# Designing a nanobody against a PepSY-like domain

How do you grip a surface where charged groups sit right beside oily ones? Burying a carboxylate costs energy unless a polar partner replaces its water, while aromatic rings favor close, dry contact. A binder has to reconcile the two on this site, a stretch of mostly β-strands on a beta-lactamase-inhibitor-like PepSY-like domain-containing protein from unclassified Bacteroidota.

Target sequence: MEIKLLKGIKDIDFGISKYEFVKKLGTDLSFEIIEEEGDFKTEAVFVEEYGSSLYFEGIEIDMTFAACDTQNKDAVLFGEKIFNKSKAEIKVLMKENTYKDLEEEIEEWGEERLDYYDARVDFYFDGGKLRSVSWGVE

Starting nanobody: QVQLVQSGGGLVQAGGSLRLSCAASVRGFVVFPFGWYRQAPGKQRELVADITRAGDTDYADSGKGRFTISRDNAKNTVYLQMNRLKPEDTAVYYCHAFLPYRGGTRAWGQGTQVTVSS

In silico complex, binder last:
Amino acid sequence: MEIKLLKGIKDIDFGISKYEFVKKLGTDLSFEIIEEEGDFKTEAVFVEEYGSSLYFEGIEIDMTFAACDTQNKDAVLFGEKIFNKSKAEIKVLMKENTYKDLEEEIEEWGEERLDYYDARVDFYFDGGKLRSVSWGVE
Amino acid sequence: QVQLVQSGGGLVQAGGSLRLSCAASVRGFVVFPFGWYRQAPGKQRELVADITRAGDTDYADSGKGRFTISRDNAKNTVYLQMNRLKPEDTAVYYCHAFLPYRGGTRAWGQGTQVTVSS
């Protein structure tokens, strides 16, 4: 399963409409509303084949794919499996691919986060292990 | 908005068992990953177990083989089964939800005291 920073996940591009996404997958999908503010909604769907959650944002029929996260241990970024990499190895991989606008955070409960603003990606670590990757557009 | 209400816990002798429960008041419970953390007196809060949206589990070494995290999507509830408890397991246990969407939605339960006497 390929992570495509700023572009999408596998063969699904950010900006695809919810309708086109459902047509493309050809499966029974269960969307859950996770945020709602006036007419604007965010709907989430877990795609088991991807081991990933996809988030659609918008108003009614104009909802588009805008963000996703994965805990898929076989996820590939820049041709490399990343869930077996240390924090230091992730930093090297990102720098080799020209992403360096990094902010690091350490939470009081031991969670560590690498936030790459230029790539719109967050890497979450706990216990020295990569636990999830979250990325999106804008 | 995510609200987590914990139940269970208490005083137990070494070798005993407890089950902690965490009822979530959240839209889309099925898309949330969850975890259990604990904090012993004078120590930093630490991860004990987590469970993914897919139901995949992972455990800290301190509880591996003794603790089991599970989720019941029909009841919007997460559990921590703790067996063969040791005095070193004495801590406040916290249920945790974190969805890393757009800066993250995070919630903590109120905490449940677990005390294991020797």

Every structure and binding effect described here comes from computation, and none from measurement. Numbering runs sequentially along each chain, without an antibody numbering scheme.

In the starting model, the nanobody's CDR1 lies along target Glu32, Ile33 and Ala44, and CDR2 meets target Phe46 and Gln71. CDR3 stretches across target Tyr55, Glu57 and Tyr124, while framework residues touch target Trp109. Each mutant is compared with the parent sequence, meaning the best design so far. All changes are in the nanobody.

1. Q: What happens with T52H in CDR2 plus P100N and R106H in CDR3? A: Predicted binding is reduced. His52 keeps the threonine's contact with target Gln71, hydrogen bonds to it and reaches target Phe46. Asn100 preserves the proline's contacts and adds a hydrogen bond to target Ser132. His106 stays against target Trp109 but lacks the arginine's salt bridge to target Glu111. The new hydrogen bonds do not add up to a better design, and no single change can be blamed.

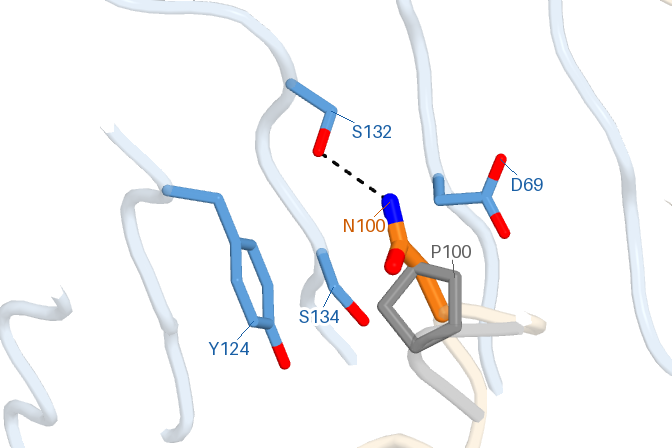
P100N beside target Asp69, Tyr124, Ser132 and Ser134, with the old side chain in gray, the new one in orange and target residues in blue. These views use one predicted model apiece and draw its polar contacts as dashes; the discussion ignores those that don't recur across predictions.

2. Q: How does CDR3 respond to Y101T, R102L and R106F? A: The modelled interface deteriorates sharply. Tyr101 had nestled among target Ile34, Thr42, Tyr55, Glu57 and Ala67, hydrogen bonding to Thr42 and Glu57, whereas the short threonine finds no lasting partner. Leu102 only grazes target Ala67, giving up the arginine's salt bridge to target Glu57 and its hydrogen bond to the backbone of target Val137. Phe106 rests against target Trp109, Glu111 and Tyr124, and the nanobody shifts position. Removing so much polar pairing at once is a plausible cause.

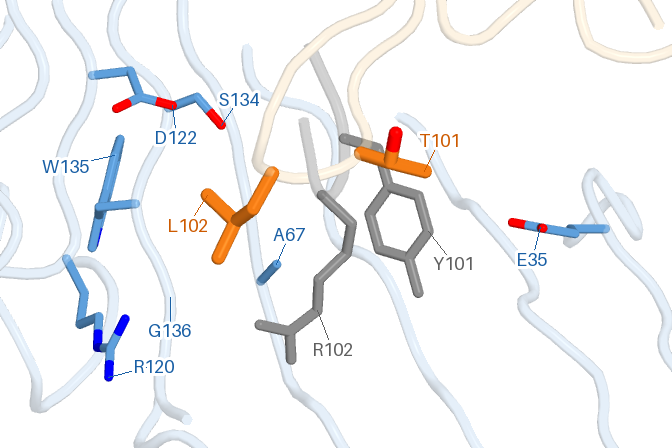
Y101T and R102L with nearby target residues, including Glu35, Ala67 and Ser134.

3. Q: What about T52D and R53P in CDR2, together with G104A in CDR3? A: This mutant is expected to be a stronger binder, and it becomes the parent sequence. Asp52 and Pro53 keep their predecessors' contacts with target Gln71 and Phe46, respectively. Ala104 touches target Tyr124, which the glycine did not steadily do. In CDR1, the Gly28 backbone gains a hydrogen bond to target Glu32, and Val31 reaches target Val45 and Phe46. Proline and alanine may restrain the loops helpfully, but the credit belongs to the three changes as a set.

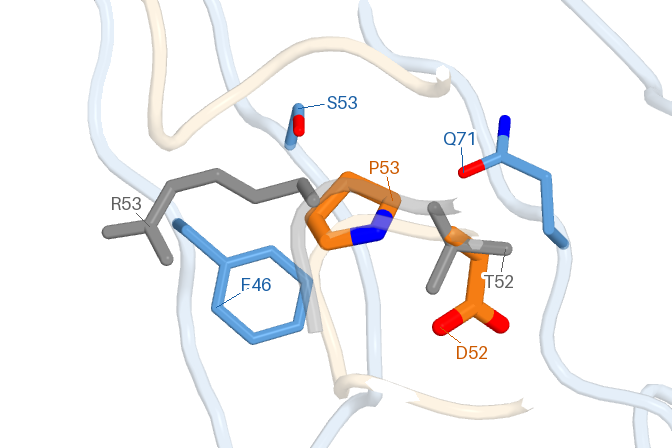
R53P and T52D near target Phe46, Ser53 and Gln71.

4. Q: What does G35D do at the end of CDR1? A: It is predicted to be neutral and is not carried forward. The glycine had no regular partner. The aspartate forms a salt bridge with target Arg131 but also sits near target Asp126, so attraction and repulsion may cancel.

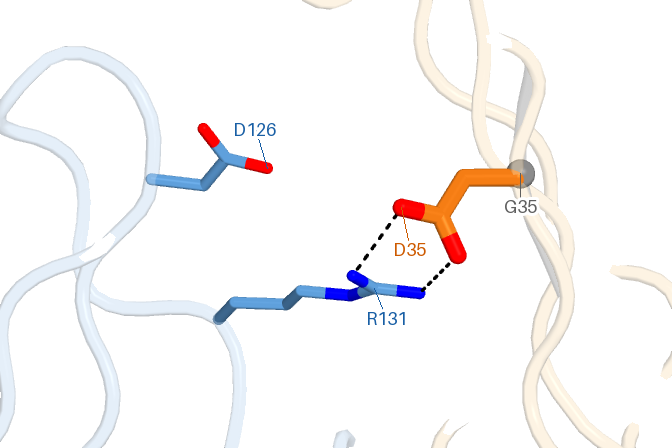
G35D with target Asp126 and Arg131.

5. Q: What is the effect of R106P in CDR3? A: Predicted binding is essentially unchanged, and the parent sequence stays. Proline still leans on target Trp109, although the salt bridge to target Glu111 disappears and the nanobody's Ala104 leaves target Tyr124. That charge pair appears dispensable, perhaps because water competes well for both partners.

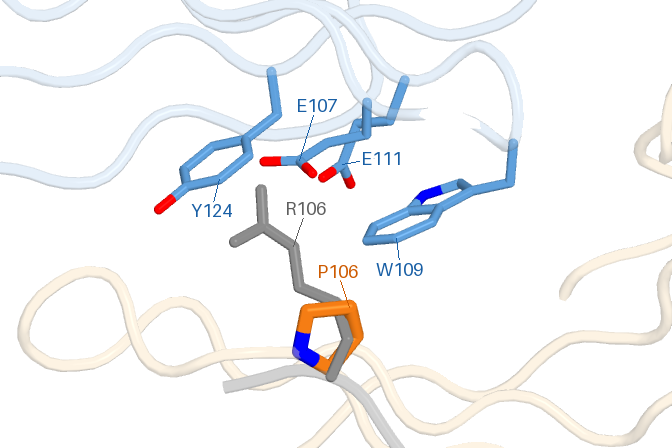
R106P near target Glu107, Trp109, Glu111 and Tyr124.

6. Q: How does a mutant with V31W in CDR1 and F98I and R102N in CDR3 fare? A: It is expected to be a much weaker binder. In the parent sequence, Val31 sits against target Ala44, Val45 and Phe46, Phe98 meets target Tyr124, and Arg102 pairs with target Glu57. The mutant cannot be placed reliably on the target, so its contacts are unknown. Crowding by tryptophan, loss of an aromatic ring and loss of a charge are all possible causes.

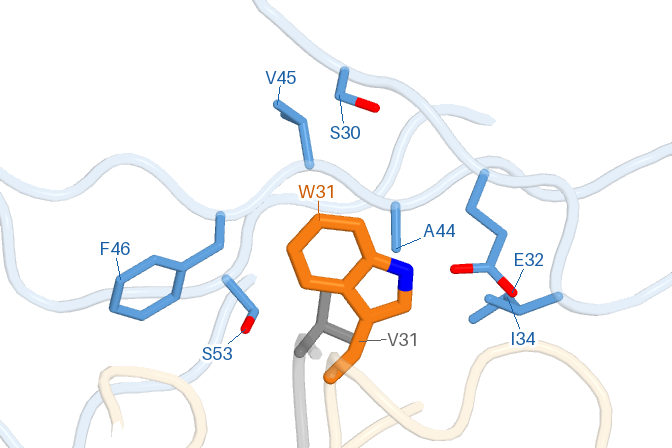
V31W and the target surface around Ala44, Val45, Phe46 and Ser53.

7. Q: What follows from D50G in CDR2? A: The modelled interface holds about level, so Asp50 is retained. The aspartate had formed a salt bridge with target Arg131, and glycine offers nothing in its place. Together with G35D, this suggests that pairing with that target arginine yields little net benefit.

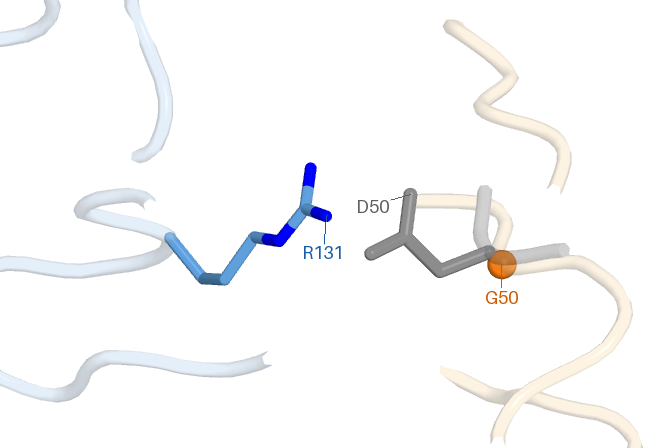
D50G next to target Arg131.

8. Q: What if each loop takes one change, with R27K, P53D and Y101F? A: The combination is predicted to be strongly deleterious. No trustworthy binding arrangement emerges. Arg27 had touched target Ile33 and paired with target Glu36, while Pro53 had rested on target Phe46, an unpromising neighbor for a carboxylate. Phenylalanine also lacks the hydroxyl that lets Tyr101 hydrogen bond to target Thr42 and Glu57. These possible costs cannot be separated here.

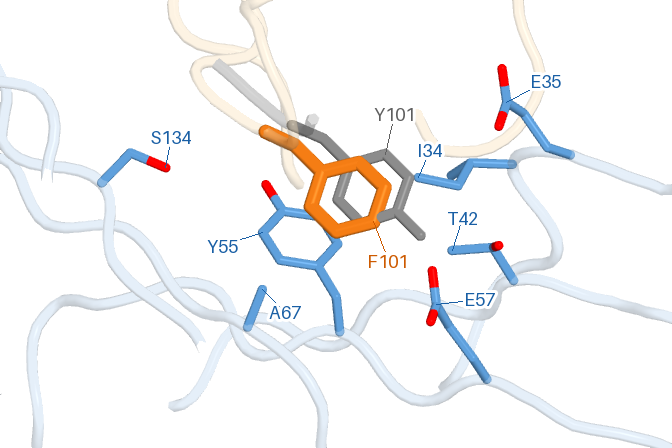
Y101F among target residues including Ile34, Thr42, Tyr55 and Glu57.

9. Q: What does V31M do in CDR1? A: Predicted binding is about the same, and the valine stays. Methionine keeps contact with target Ala44, Val45 and Phe46 and extends against target Glu32 and Ser53, though the valine's backbone hydrogen bond to target Ser53 is no longer seen. There seems to be room for a longer, flexible side chain, but no reward for it.

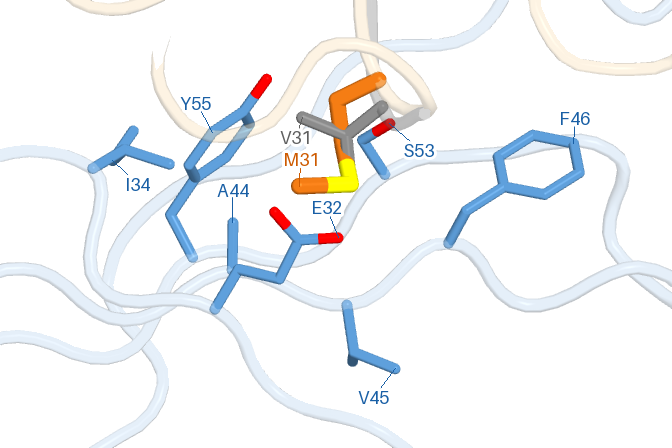
V31M with target Glu32, Ala44, Val45, Phe46 and Ser53.

10. Q: Where do F29Y, P53V and Y101Q, one in each loop, lead? A: The modelled interface deteriorates severely, leaving the nanobody's placement uncertain. Phe29 had only brushed target Glu32, and Pro53 had lain against target Phe46. Glutamine can hydrogen bond, but it has no ring to fill Tyr101's place beside target Ile34 and Tyr55. That is a reasonable suspect, although the other changes may contribute.

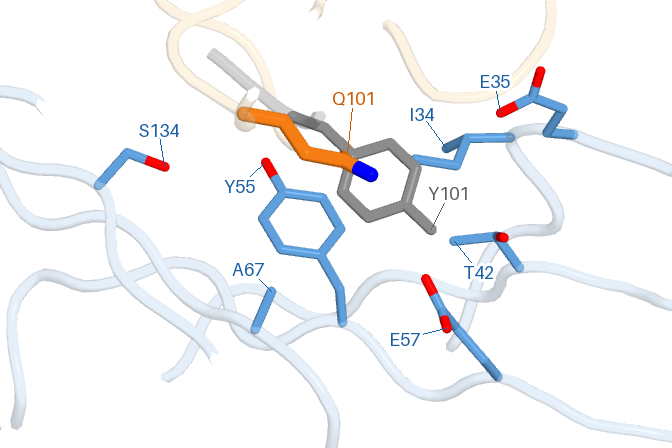
Y101Q in the region of target Ile34, Thr42, Tyr55 and Glu57.

11. Q: How does R106K, which keeps the charge in CDR3, perform? A: The lysine mutant is expected to be a weaker binder. It still touches target Trp109, but its salt bridge goes to target Glu107 instead of Glu111, and it lies near the positive target Arg113. Contacts reshuffle elsewhere: some form, while the nanobody's Gly28, Tyr37 and Leu47 lose theirs with target Glu32, Trp109 and Asp126, respectively. Since proline was tolerated here, repulsion or this wider rearrangement is a likelier cause than losing the original salt bridge.

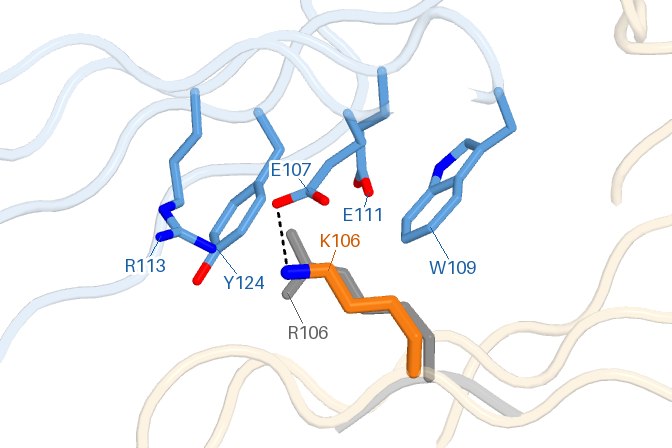
R106K among target Glu107, Trp109, Glu111 and Arg113.

12. Q: What comes of G28L in CDR1 with F98R and Y101F in CDR3? A: Predicted binding is greatly reduced. Leu28 trades a backbone hydrogen bond to target Glu32 for contact with target Ile34. Arg98 stays by target Tyr124 and gains salt bridges to target Asp69 and Glu111. Phe101 touches target Glu57 and Ala67 but loses the tyrosine's hydrogen bonds and its contacts with target Ile34, Thr42 and Tyr55. The nanobody's Pro100 also loses its backbone hydrogen bond to target Ser134. The new salt bridges apparently cannot offset the combined losses.

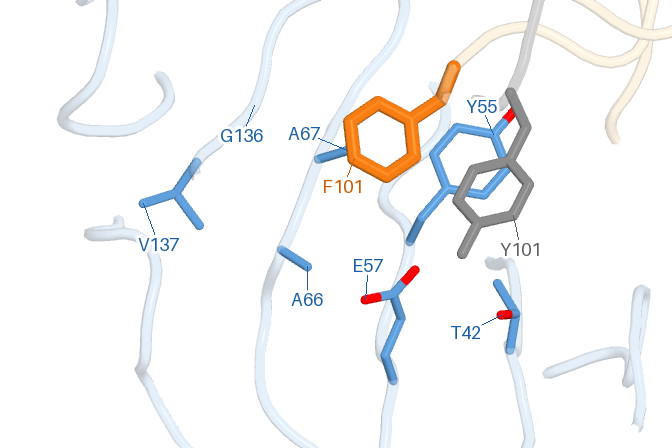
Y101F near target Thr42, Tyr55, Glu57 and Ala67.

13. Q: And G28R and P33V in CDR1, combined with Y101H in CDR3? A: Together they are predicted to be deleterious. Arg28 lies against target Glu32 without the glycine's backbone hydrogen bond, and neighboring Arg27 lets go of target Ile33 and Glu36. Val33 meets target Gln71 more fully than proline did. Of the tyrosine's partners, His101 keeps only target Tyr55. The smaller ring probably fits less well, though the disturbance in CDR1 could matter too.

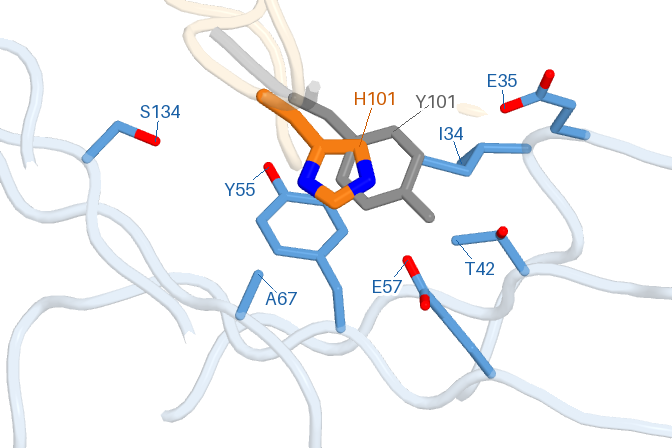
Y101H with target Ile34, Thr42, Tyr55, Glu57 and Ala67.

14. Q: What does Y101K do on its own in CDR3? A: The modelled interface deteriorates. Lysine forms a salt bridge with target Glu57 and touches target Thr42 and Tyr55, but it loses target Ile34 and Ala67 and the hydrogen bond to Thr42. Next door, Arg102 loses its hydrogen bond to the backbone of target Val137. This single change suggests that a complementary charge cannot replace a broad ring with a well-placed hydroxyl.

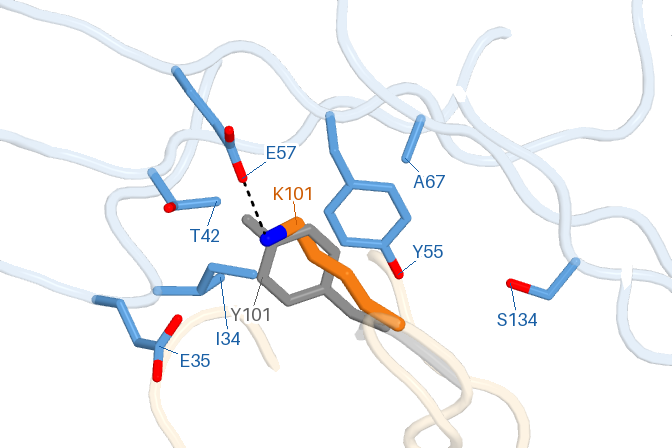
Y101K beside target Ile34, Thr42, Tyr55, Glu57 and Ala67.

15. Q: What is the result of F34L in CDR1? A: This mutant is expected to be a far weaker binder. Neither side chain makes lasting contact with the target, so direct contacts do not explain it. In CDR3, however, Pro100 and Arg102 lose their hydrogen bonds to target Ser134 and Val137. Phe34 may support the loops from within the nanobody, in a way the smaller leucine cannot.

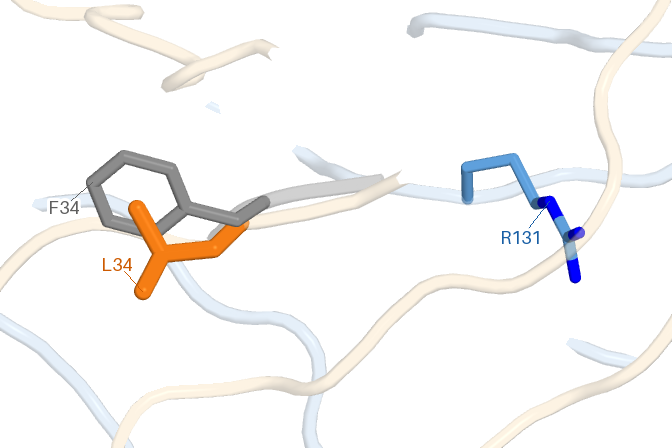
F34L with target Arg131.

16. Q: What about the neighboring CDR1 change, P33L? A: It is predicted to be beneficial and joins the parent sequence. Proline only skimmed target Gln71, whereas leucine settles against it, with no other contacts changing. The longer nonpolar side chain probably fills a gap. Valine reached the same target residue earlier, but its companion changes obscured its effect.

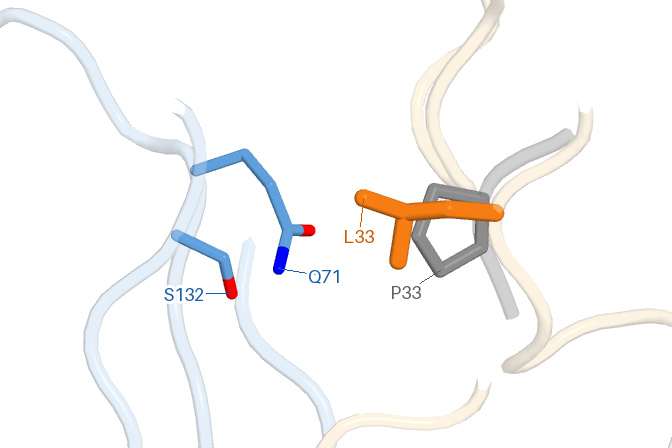
P33L near target Gln71 and Ser132.

17. Q: What does R27K do by itself in CDR1? A: Predicted binding is virtually unchanged, and the arginine is kept. Lysine preserves the salt bridge to target Glu36 while losing contact with target Ile33, which therefore seems to matter little. The result also suggests that R27K was not the main cause of the drop when it accompanied P53D and Y101F.

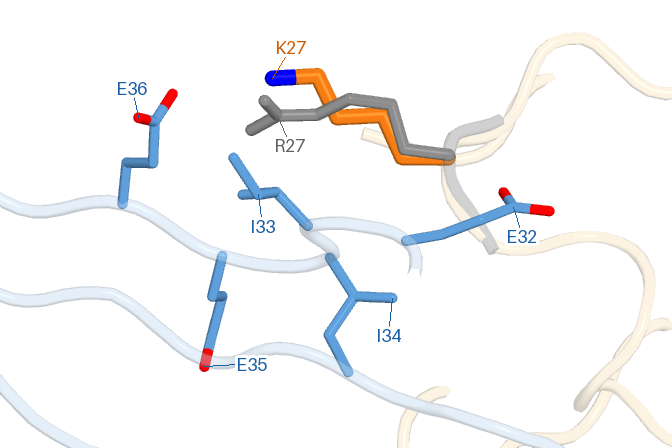
R27K along the target strand from Glu32 to Glu36.

The best design overall carries P33L, T52D, R53P and G104A. It is predicted to bind far better than the starting nanobody, and its interface is modelled with confidence.

Final nanobody: QVQLVQSGGGLVQAGGSLRLSCAASVRGFVVFLFGWYRQAPGKQRELVADIDPAGDTDYADSGKGRFTISRDNAKNTVYLQMNRLKPEDTAVYYCHAFLPYRGATRAWGQGTQVTVSS

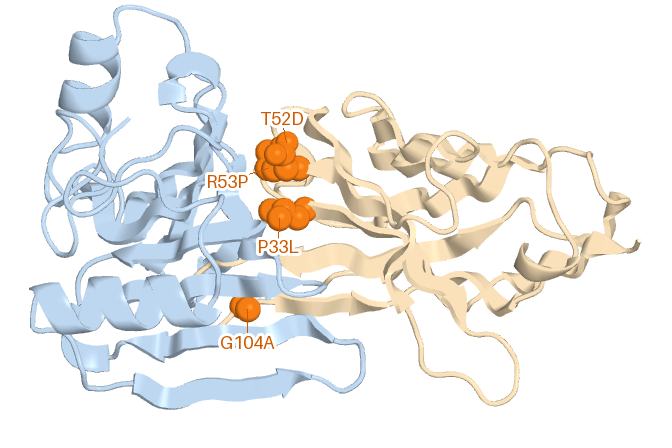
The final complex, with the target in pale blue, the nanobody in pale orange and side chains that differ from the start as orange spheres.

What does this target want from a binder? The predictions favor a CDR3 built around Tyr101, whose ring lies among target Ile34, Tyr55 and Ala67 and whose hydroxyl meets target Thr42 and Glu57. Every mutant that replaced it fared worse, although only lysine was tested alone. Around it, the favored design keeps Phe98 and Pro100 against target Tyr124 and Arg102 paired with target Glu57, positions that were changed only in combinations.

Elsewhere, the models favor leucine at nanobody position 33 against target Gln71, valine or methionine at 31 beside target Phe46, and Asp52, Pro53 and Ala104 as a set. Phe34 is worth preserving despite its lack of direct contact. Either arginine or lysine suits position 27, while position 106 accepts arginine or proline against target Trp109.

The predictions argue against replacing Tyr101, shrinking Phe34 to leucine or putting lysine at 106. They also give little reason to chase extra salt bridges: even on this acidic target, close fit and well-supported loops appear to count for more.